Mutating a minibinder against a MarR-type helix-turn-helix protein

The starting design was a 64-residue helical minibinder, modelled against an HTH marR-type domain-containing protein from Streptomycetaceae.

Target sequence: MNTPVDRSGQHRILSTTASPAVQTAGPGGIFGRLMSITQAHQEVLISLCAQYGLRSCDVDVLALLRRCAEGEGMSPSRLARGVNLTSGGITARIDRLERAGLVVRCQEPRDRRALRVLLTEEGRAMADRLAAETARVQRAALQYVPNQRLRVLDDLLGDLERGIQASQARMGRRA

Starting binder sequence: METVEELFEEAIRLAEASDNPRLRSIVYRNLRIISERYESGERDDDDTARQLRILIVYAERLDN

Predicted starting complex, target first:
């Protein structure tokens, strides 16, 4: 039963015109690889944060605050936007961090009803330690890529990001 | 309270007046870090005072 015309004839012609190196769509393509890399990195981050009794989502708040100028802090609404959460979701994270002594809510100087969230010195130290450990793990993974190729990779990822943003804009206009 | 030493004393007073051992522990852990960075020269008087005021707000807010 087999055989003289195997599965290759018709399907193969179509396959050769859609070279995998050109398209690379689907689970085995570029986006599949990006998802795998992101997932593996997220698992490392979760493990690092757990060693300090922290959730990775709470550490995102610490990291964002650490990028502020000292003493500036951020309002809860700015934090929510910075980590892409609702106001309810950010409140729970701030509550956990405050109970742990890593952040504090302070009144805004010009609006006593408005609050901003600031790092304590322990919160600052924790953010720095986790950033350093994250950077160490990232450097270890990247050591297998020559610096020249890292620059090319970064450029290509920038191109891809612009393409995704353009697609989102077209979808938003039709929605 | 304006000097670094006065701010250190105020934070200690708040910690010792509190019935909350978790609050006391957090305040003393932060005071140790603040003191170490001040004495090493990593932080100047203004930076140290700012960090102490943040810690005082924390202690007052969570002790009610």
């Amino acid at each position: 039963m087999n055989t003289p015309v195997d599965r290759s004839g018709q399907h193969r012609i179509l396959s050769t015109t859609a070279s995998p190196a050109v398209q690379t769509a689907g689970p085995g393509g570029i986006f599949g690889r990006l998802m795998s890399i992101t997932q593996a990195h997220q698992e490392v981050l979760i493990s690092l944060c757990a060693q300090y009794g922290l959730r990775s989502c709470d550490v995102d708040v610490l990291a964002l605050l650490r990028r502020c100028a000292e003493g500036e802090g951020m309002s809860p609404s700015r934090l929510a936007r910075g980590v892409n959460l609702t106001s309810g979701g950010i409140t729970a994270r701030i509550d956990r961090l405050e109970r742990a002594g890593l952040v504090v809510r302070c009144q805004e100087p010009r609006d006593r009803r408005a609050l901003r969230v600031l790092l304590t010195e322990e919160g600052r130290a924790m953010a720095d330690r986790l950033a350093a450990e994250t950077a160490r793990v990232q450097r270890a993974a990247l050591q297998y890529v020559p610096n020249q190729r890292l620059r090319v990779l970064d450029d290509l990822l920038g191109d891809l990001e612009r393409g995704i943003q353009a697609s989102q804009a077209r979808m938003g206009r039709r929605a | 309270m304006e000097t670094v030493e006065e701010l250190f004393e105020e934070a200690i007073r708040l910690a010792e007046a509190s019935d909350n051992p978790r609050l006391r522990s957090i305040v003393y852990r932060n005071l140790r870090i603040i003191s170490e960075r001040y004495e090493s020269g990593e932080r100047d008087d203004d930076d140290t005072a700012r960090q102490l005021r943040i810690l005082i707000v924390y202690a007052e807010r969570l002790d009610n």

The binder sat with its second helix across target residues R99, G101, E121 and E122. Its third helix ran over the target's strands, at V104, R105, C106 and L118, and reached E98 and the loop residue E70. The structures here were computed rather than measured, and so was every effect, which came from comparing predicted interfaces. Each variant was built on the running best and compared with it.

The first variant was V57A, in the third helix, where the valine rested against the target's C106. With this mutation engineered in, the target was predicted to find the binder a much looser partner. The model could no longer place it reliably. Alanine probably left too little side chain to reach the target's strand.

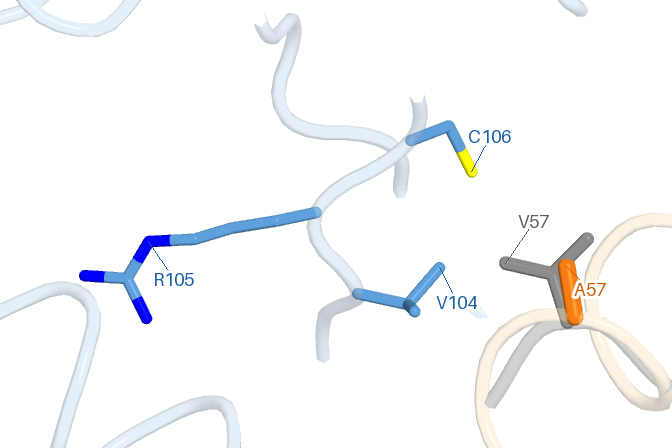
V57A overlaid on the starting pose near target V104, R105 and C106, with the old side chain gray, the new one orange and target residues blue. Dashes in these pictures mark polar contacts in a single prediction; some don't hold up in repeat predictions, and the text doesn't count them.

R29L changed a second-helix arginine that lay against the target's E122 and formed a salt bridge with it. The predicted consequence was greatly weakened binding, with no dependable bound arrangement. Leucine can offer hydrophobic contact but cannot pair with a carboxylate, so the missing charge was the likely cause.

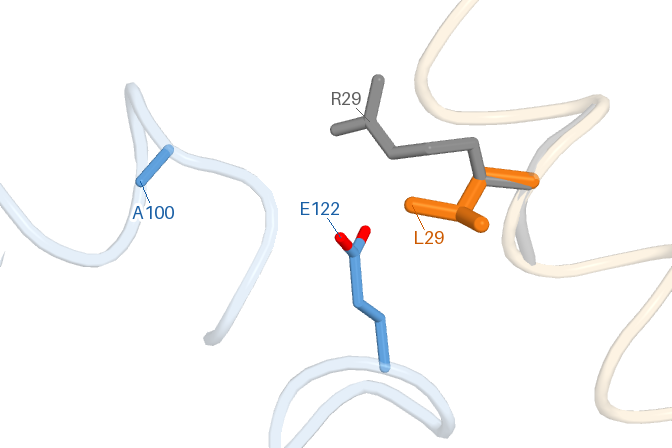
R29L overlaid on the starting pose, with target A100 and E122.

Next came R22K, R43P and I54F together. On the binder, R22 hydrogen-bonded to the backbone of target R99, the loop residue R43 formed salt bridges with target E70 and E121, and I54 touched target L118. This yielded a binder expected to grip far less firmly than the running best, and its placement was uncertain. Shorter reach at 22, lost charge or a stiffened loop at 43, and crowding at 54 were all plausible, but could not be separated.

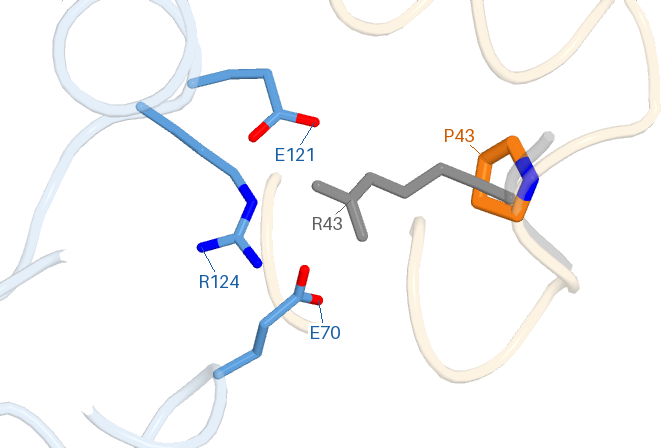
R43P overlaid on the starting pose, with target E70, E121 and R124.

R50Y replaced the third-helix arginine that paired with the target's E70. Its computed effect was to reduce target engagement relative to the running best, and no trustworthy pose emerged. Tyrosine is long and can donate a hydrogen bond, but a neutral ring was presumably a poor substitute for a positive charge beside this glutamate.

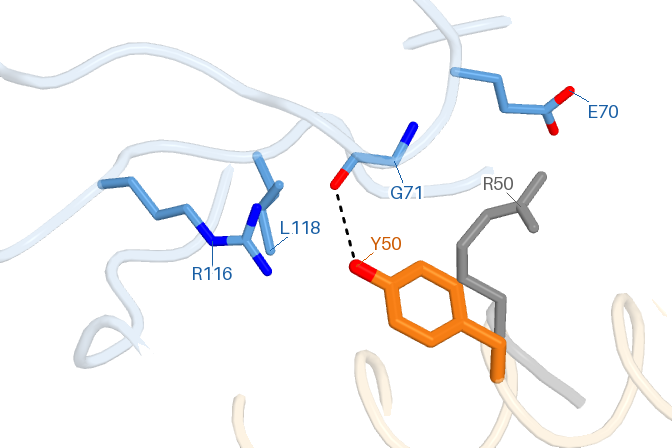
R50Y with target E70, G71, R116 and L118.

R43F altered the binder's loop arginine alone. Besides bridging target E70 and E121, it lay close to the like charge of target R124. For binding to the target, the mutation was predicted to be unfavorable, and the model was unsure where the binder belonged. Any relief from repulsion was apparently outweighed by giving up the salt bridges.

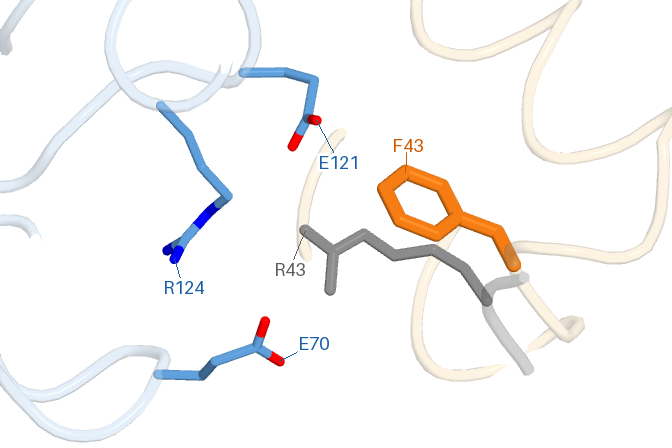
R43F with target E70, E121 and R124.

Another variant combined R22E, D47E and R50I. The binder's R22 bonded to the backbone of target R99, while D47 sat near the like charge of target E70 and R50 paired with that same glutamate. With these introduced, predicted affinity fell sharply, leaving no reliable pose. The set made the binder more negative against an acidic site, which may explain the result, though no single mutation could be blamed.

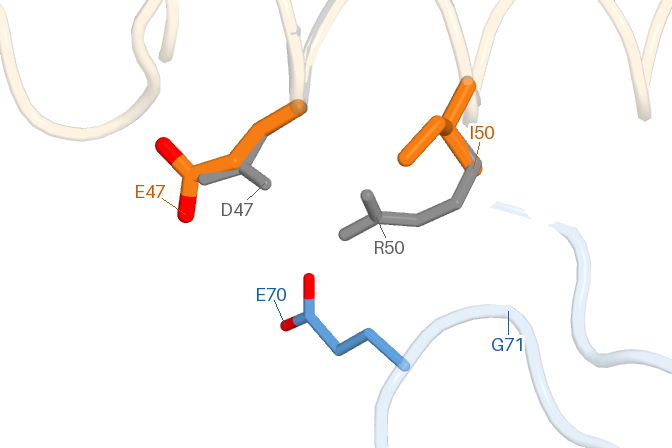
D47E and R50I overlaid on the starting pose, with target E70 and G71.

V57D put an aspartate in place of the valine touching the target's C106. The model suggested that the target would find this a much looser partner, and it could not settle on a binding mode. A short, charged side chain probably paid for shedding water against the strand without gaining a suitable partner.

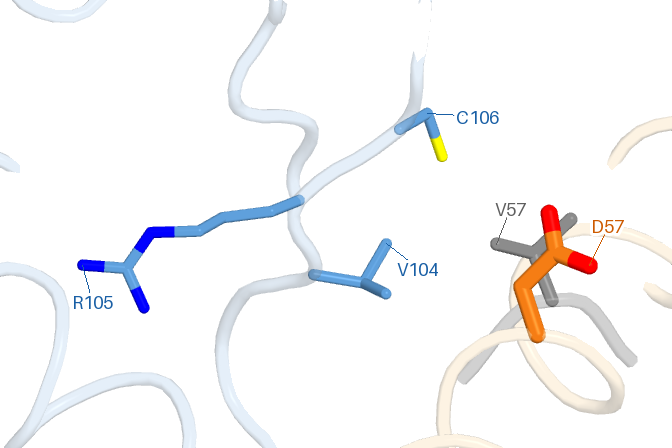
V57D with target V104, R105 and C106.

L62H changed a leucine at the end of the third helix that leaned on the target's E98. The computed consequence was strengthened binding, and this variant became the running best. The histidine kept that contact and added a hydrogen bond to E98. Its ring likely suited the spot because it could both lie against the glutamate and satisfy the carboxylate.

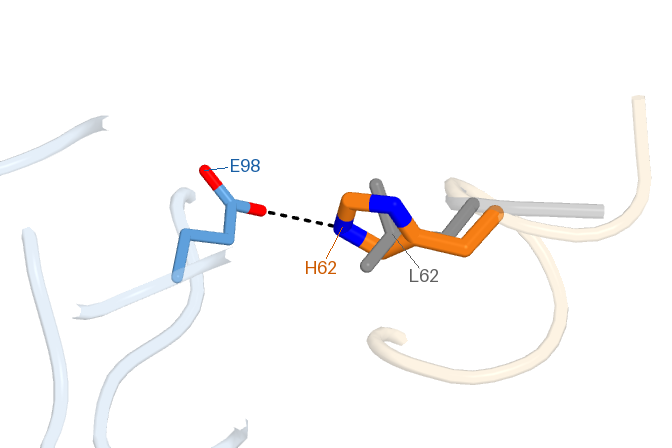
L62H with target E98.

On the design now carrying H62, R37V replaced a second-helix arginine that touched and salt-bridged target E121, close to target R124. It yielded a binder predicted to hold the target far less firmly, with no convincing docked position. Valine lacks both the reach and the charge to engage E121, and its branching is also less comfortable in a helix.

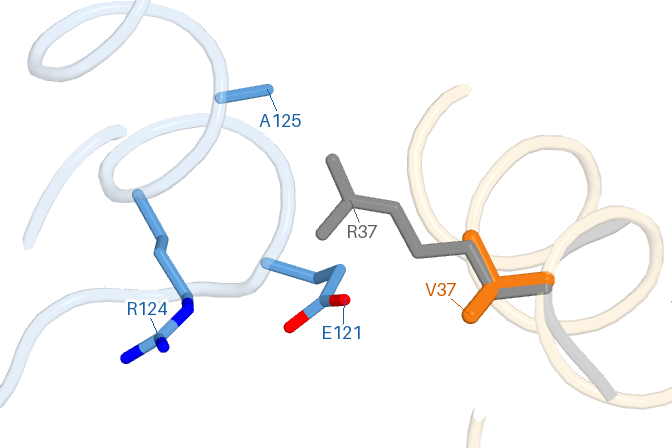
R37V overlaid on the earlier pose, with target E121, R124 and A125.

H62K swapped the histidine that touched and hydrogen-bonded to the target's E98 for lysine. Modelled engagement was reduced relative to the running best, so H62 stayed. The lysine made no consistent contact with the target. A positive charge near glutamate looks attractive on paper, but a flexible chain at a helix end may simply have preferred the solvent.

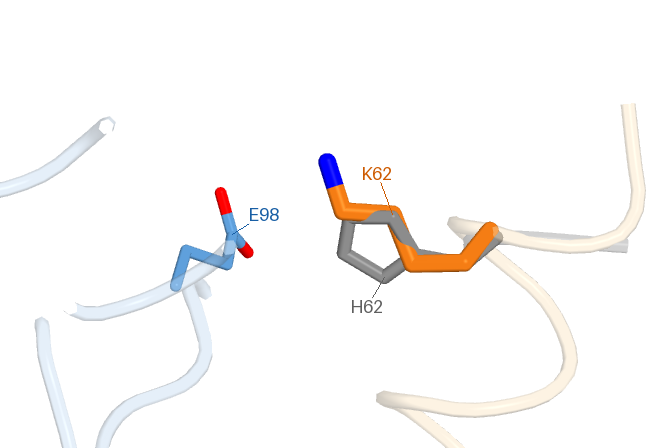
H62K with target E98.

I26V, R43V and R61V were then tried together. The binder's I26 covered target G101, and R43 bridged target E70 and E121. Its R61 paired with target E98 and also lay along target R105, hydrogen-bonding to that backbone despite their like charges. The combination was predicted to be strongly unfavorable, and the pose became uncertain. Lost salt bridges were a likely contributor, in keeping with R43F, but each mutation's share was unknown.

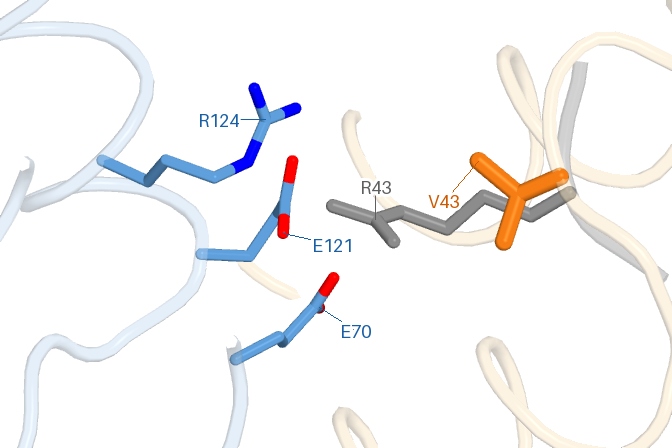
R43V with target E70, E121 and R124.

V57H placed a histidine where the binder's valine met the target's C106. With it introduced, predicted affinity rose, and H57 joined H62 in the running best. The histidine lay against both V104 and C106 on the target and hydrogen-bonded to the backbone of R105. Taken with the alanine and aspartate results, this suggested that the site favored enough bulk to cover the strand, ideally with a hydrogen-bonding group and without negative charge.

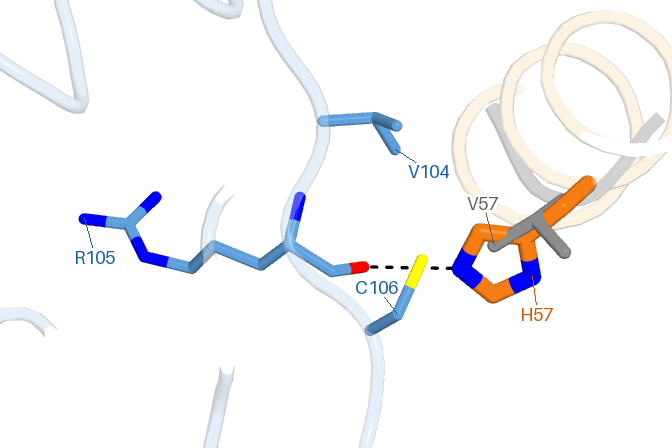
V57H with target V104, R105 and C106.

N30F, I33V and R37F all fell in the second helix. The binder's N30 hydrogen-bonded to the backbone of target E121 and E122 and to the E122 side chain, I33 rested on both glutamates, and R37 paired with E121. The target was expected to find this variant a far looser partner, and no credible pose was obtained. Phenylalanines could supply none of those polar bonds and may have crowded the site, although the individual effects were not isolated.

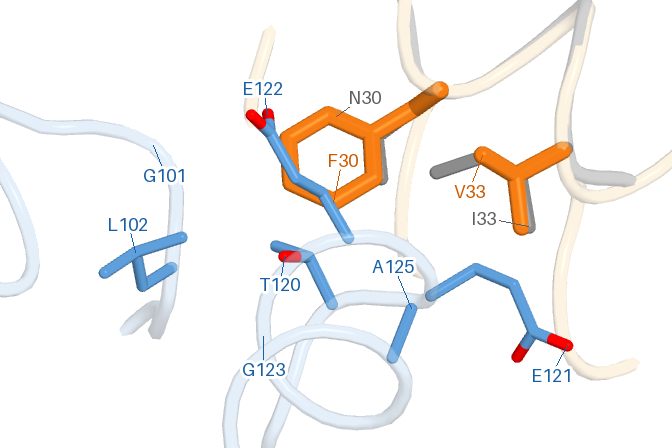
N30F and I33V overlaid on the earlier pose, with target residues including G101, T120, E121 and E122.

The next variant carried D44T, Q51A and D63G. The binder's loop residues D44 and D63 had no regular contact with the target, while Q51 in the third helix touched target E121. The predicted consequence was stronger binding, and all three were carried forward. T44 and G63 still made no lasting contact, and A51 only grazed E121, so the contacts did not explain the gain. Removing negative charge near an acidic surface might have helped, but no one mutation could be credited.

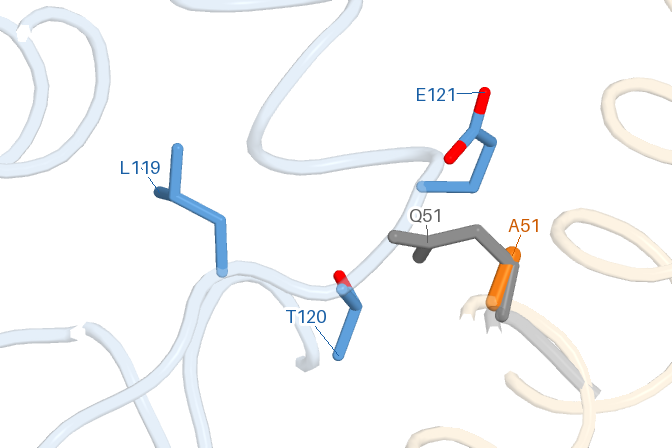
Q51A with target L119, T120 and E121.

Y58K replaced a third-helix tyrosine that spread over target E98, G101 and V104 and hydrogen-bonded to the E98 backbone. It yielded a binder computed to grip much less firmly than the running best, and the model lost confidence in its placement. Lysine could in principle pair with E98, but its narrow chain probably could not replace the broad ring and well-placed hydroxyl.

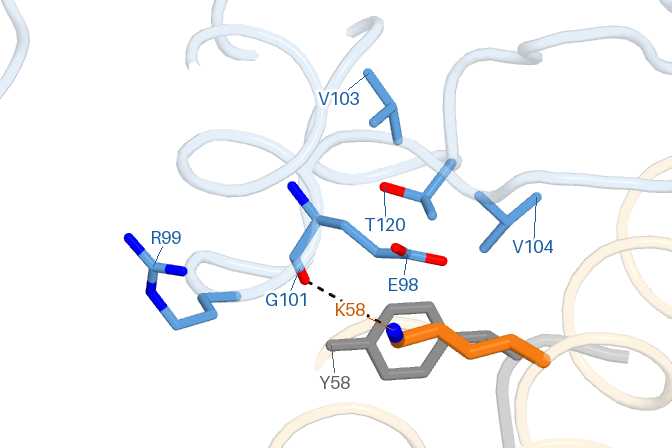
Y58K with target residues including E98, G101 and V104.

I26M changed the second-helix isoleucine that covered the target's G101. Predicted engagement dropped relative to the running best, which kept its isoleucine. The methionine still touched G101 and also reached target T120, but elsewhere the binder's R50 lost its salt bridge with target E70. The longer side chain may have shifted the binder, trading a useful charge pair for a minor contact.

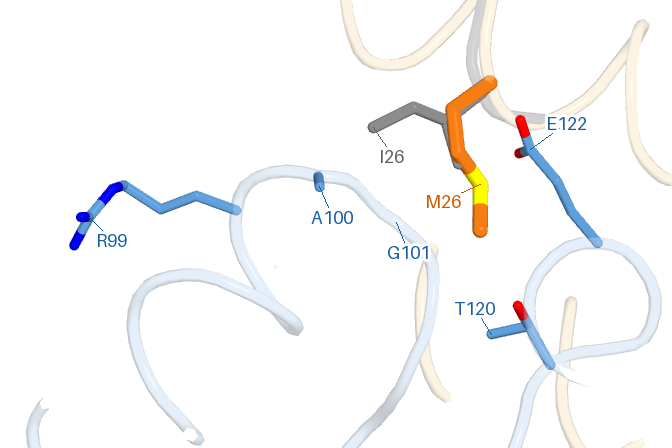
I26M with target residues including G101, T120 and E122.

The best design overall carried D44T, Q51A, V57H, L62H and D63G. Its interface was modelled with confidence, and it was predicted to bind far better than the starting design.

Final binder sequence: METVEELFEEAIRLAEASDNPRLRSIVYRNLRIISERYESGERTDDDTARALRILIHYAERHGN

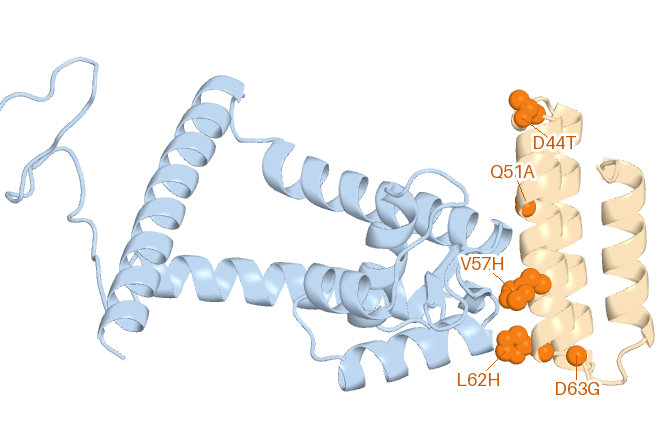
The final complex, with the target pale blue, the binder pale orange and the side chains that differ from the start as orange spheres.

For this target, the predictions favored arginines facing the acidic surface: binder R29 at target E122, R37 at E121, R43 at both E70 and E121, and R50 at E70. Hydrophobic or aromatic replacements lowered predicted binding at each, even where the target's R124 offered some repulsion. The binder's R22, N30 and R61 added polar bonds, while I33 and I54 added nonpolar contact, but these were changed only in combinations, so the case for keeping them was less direct.

Along the target's strands and around E98, the predictions favored rings that both cover the surface and hydrogen-bond, namely histidine at binder position 57, tyrosine at 58 and histidine at 62. Over target G101, they preferred isoleucine to methionine at 26. They argued against a tiny or acidic residue at 57, against lysine at 58 or 62, and against giving up an existing salt bridge for extra hydrophobic contact.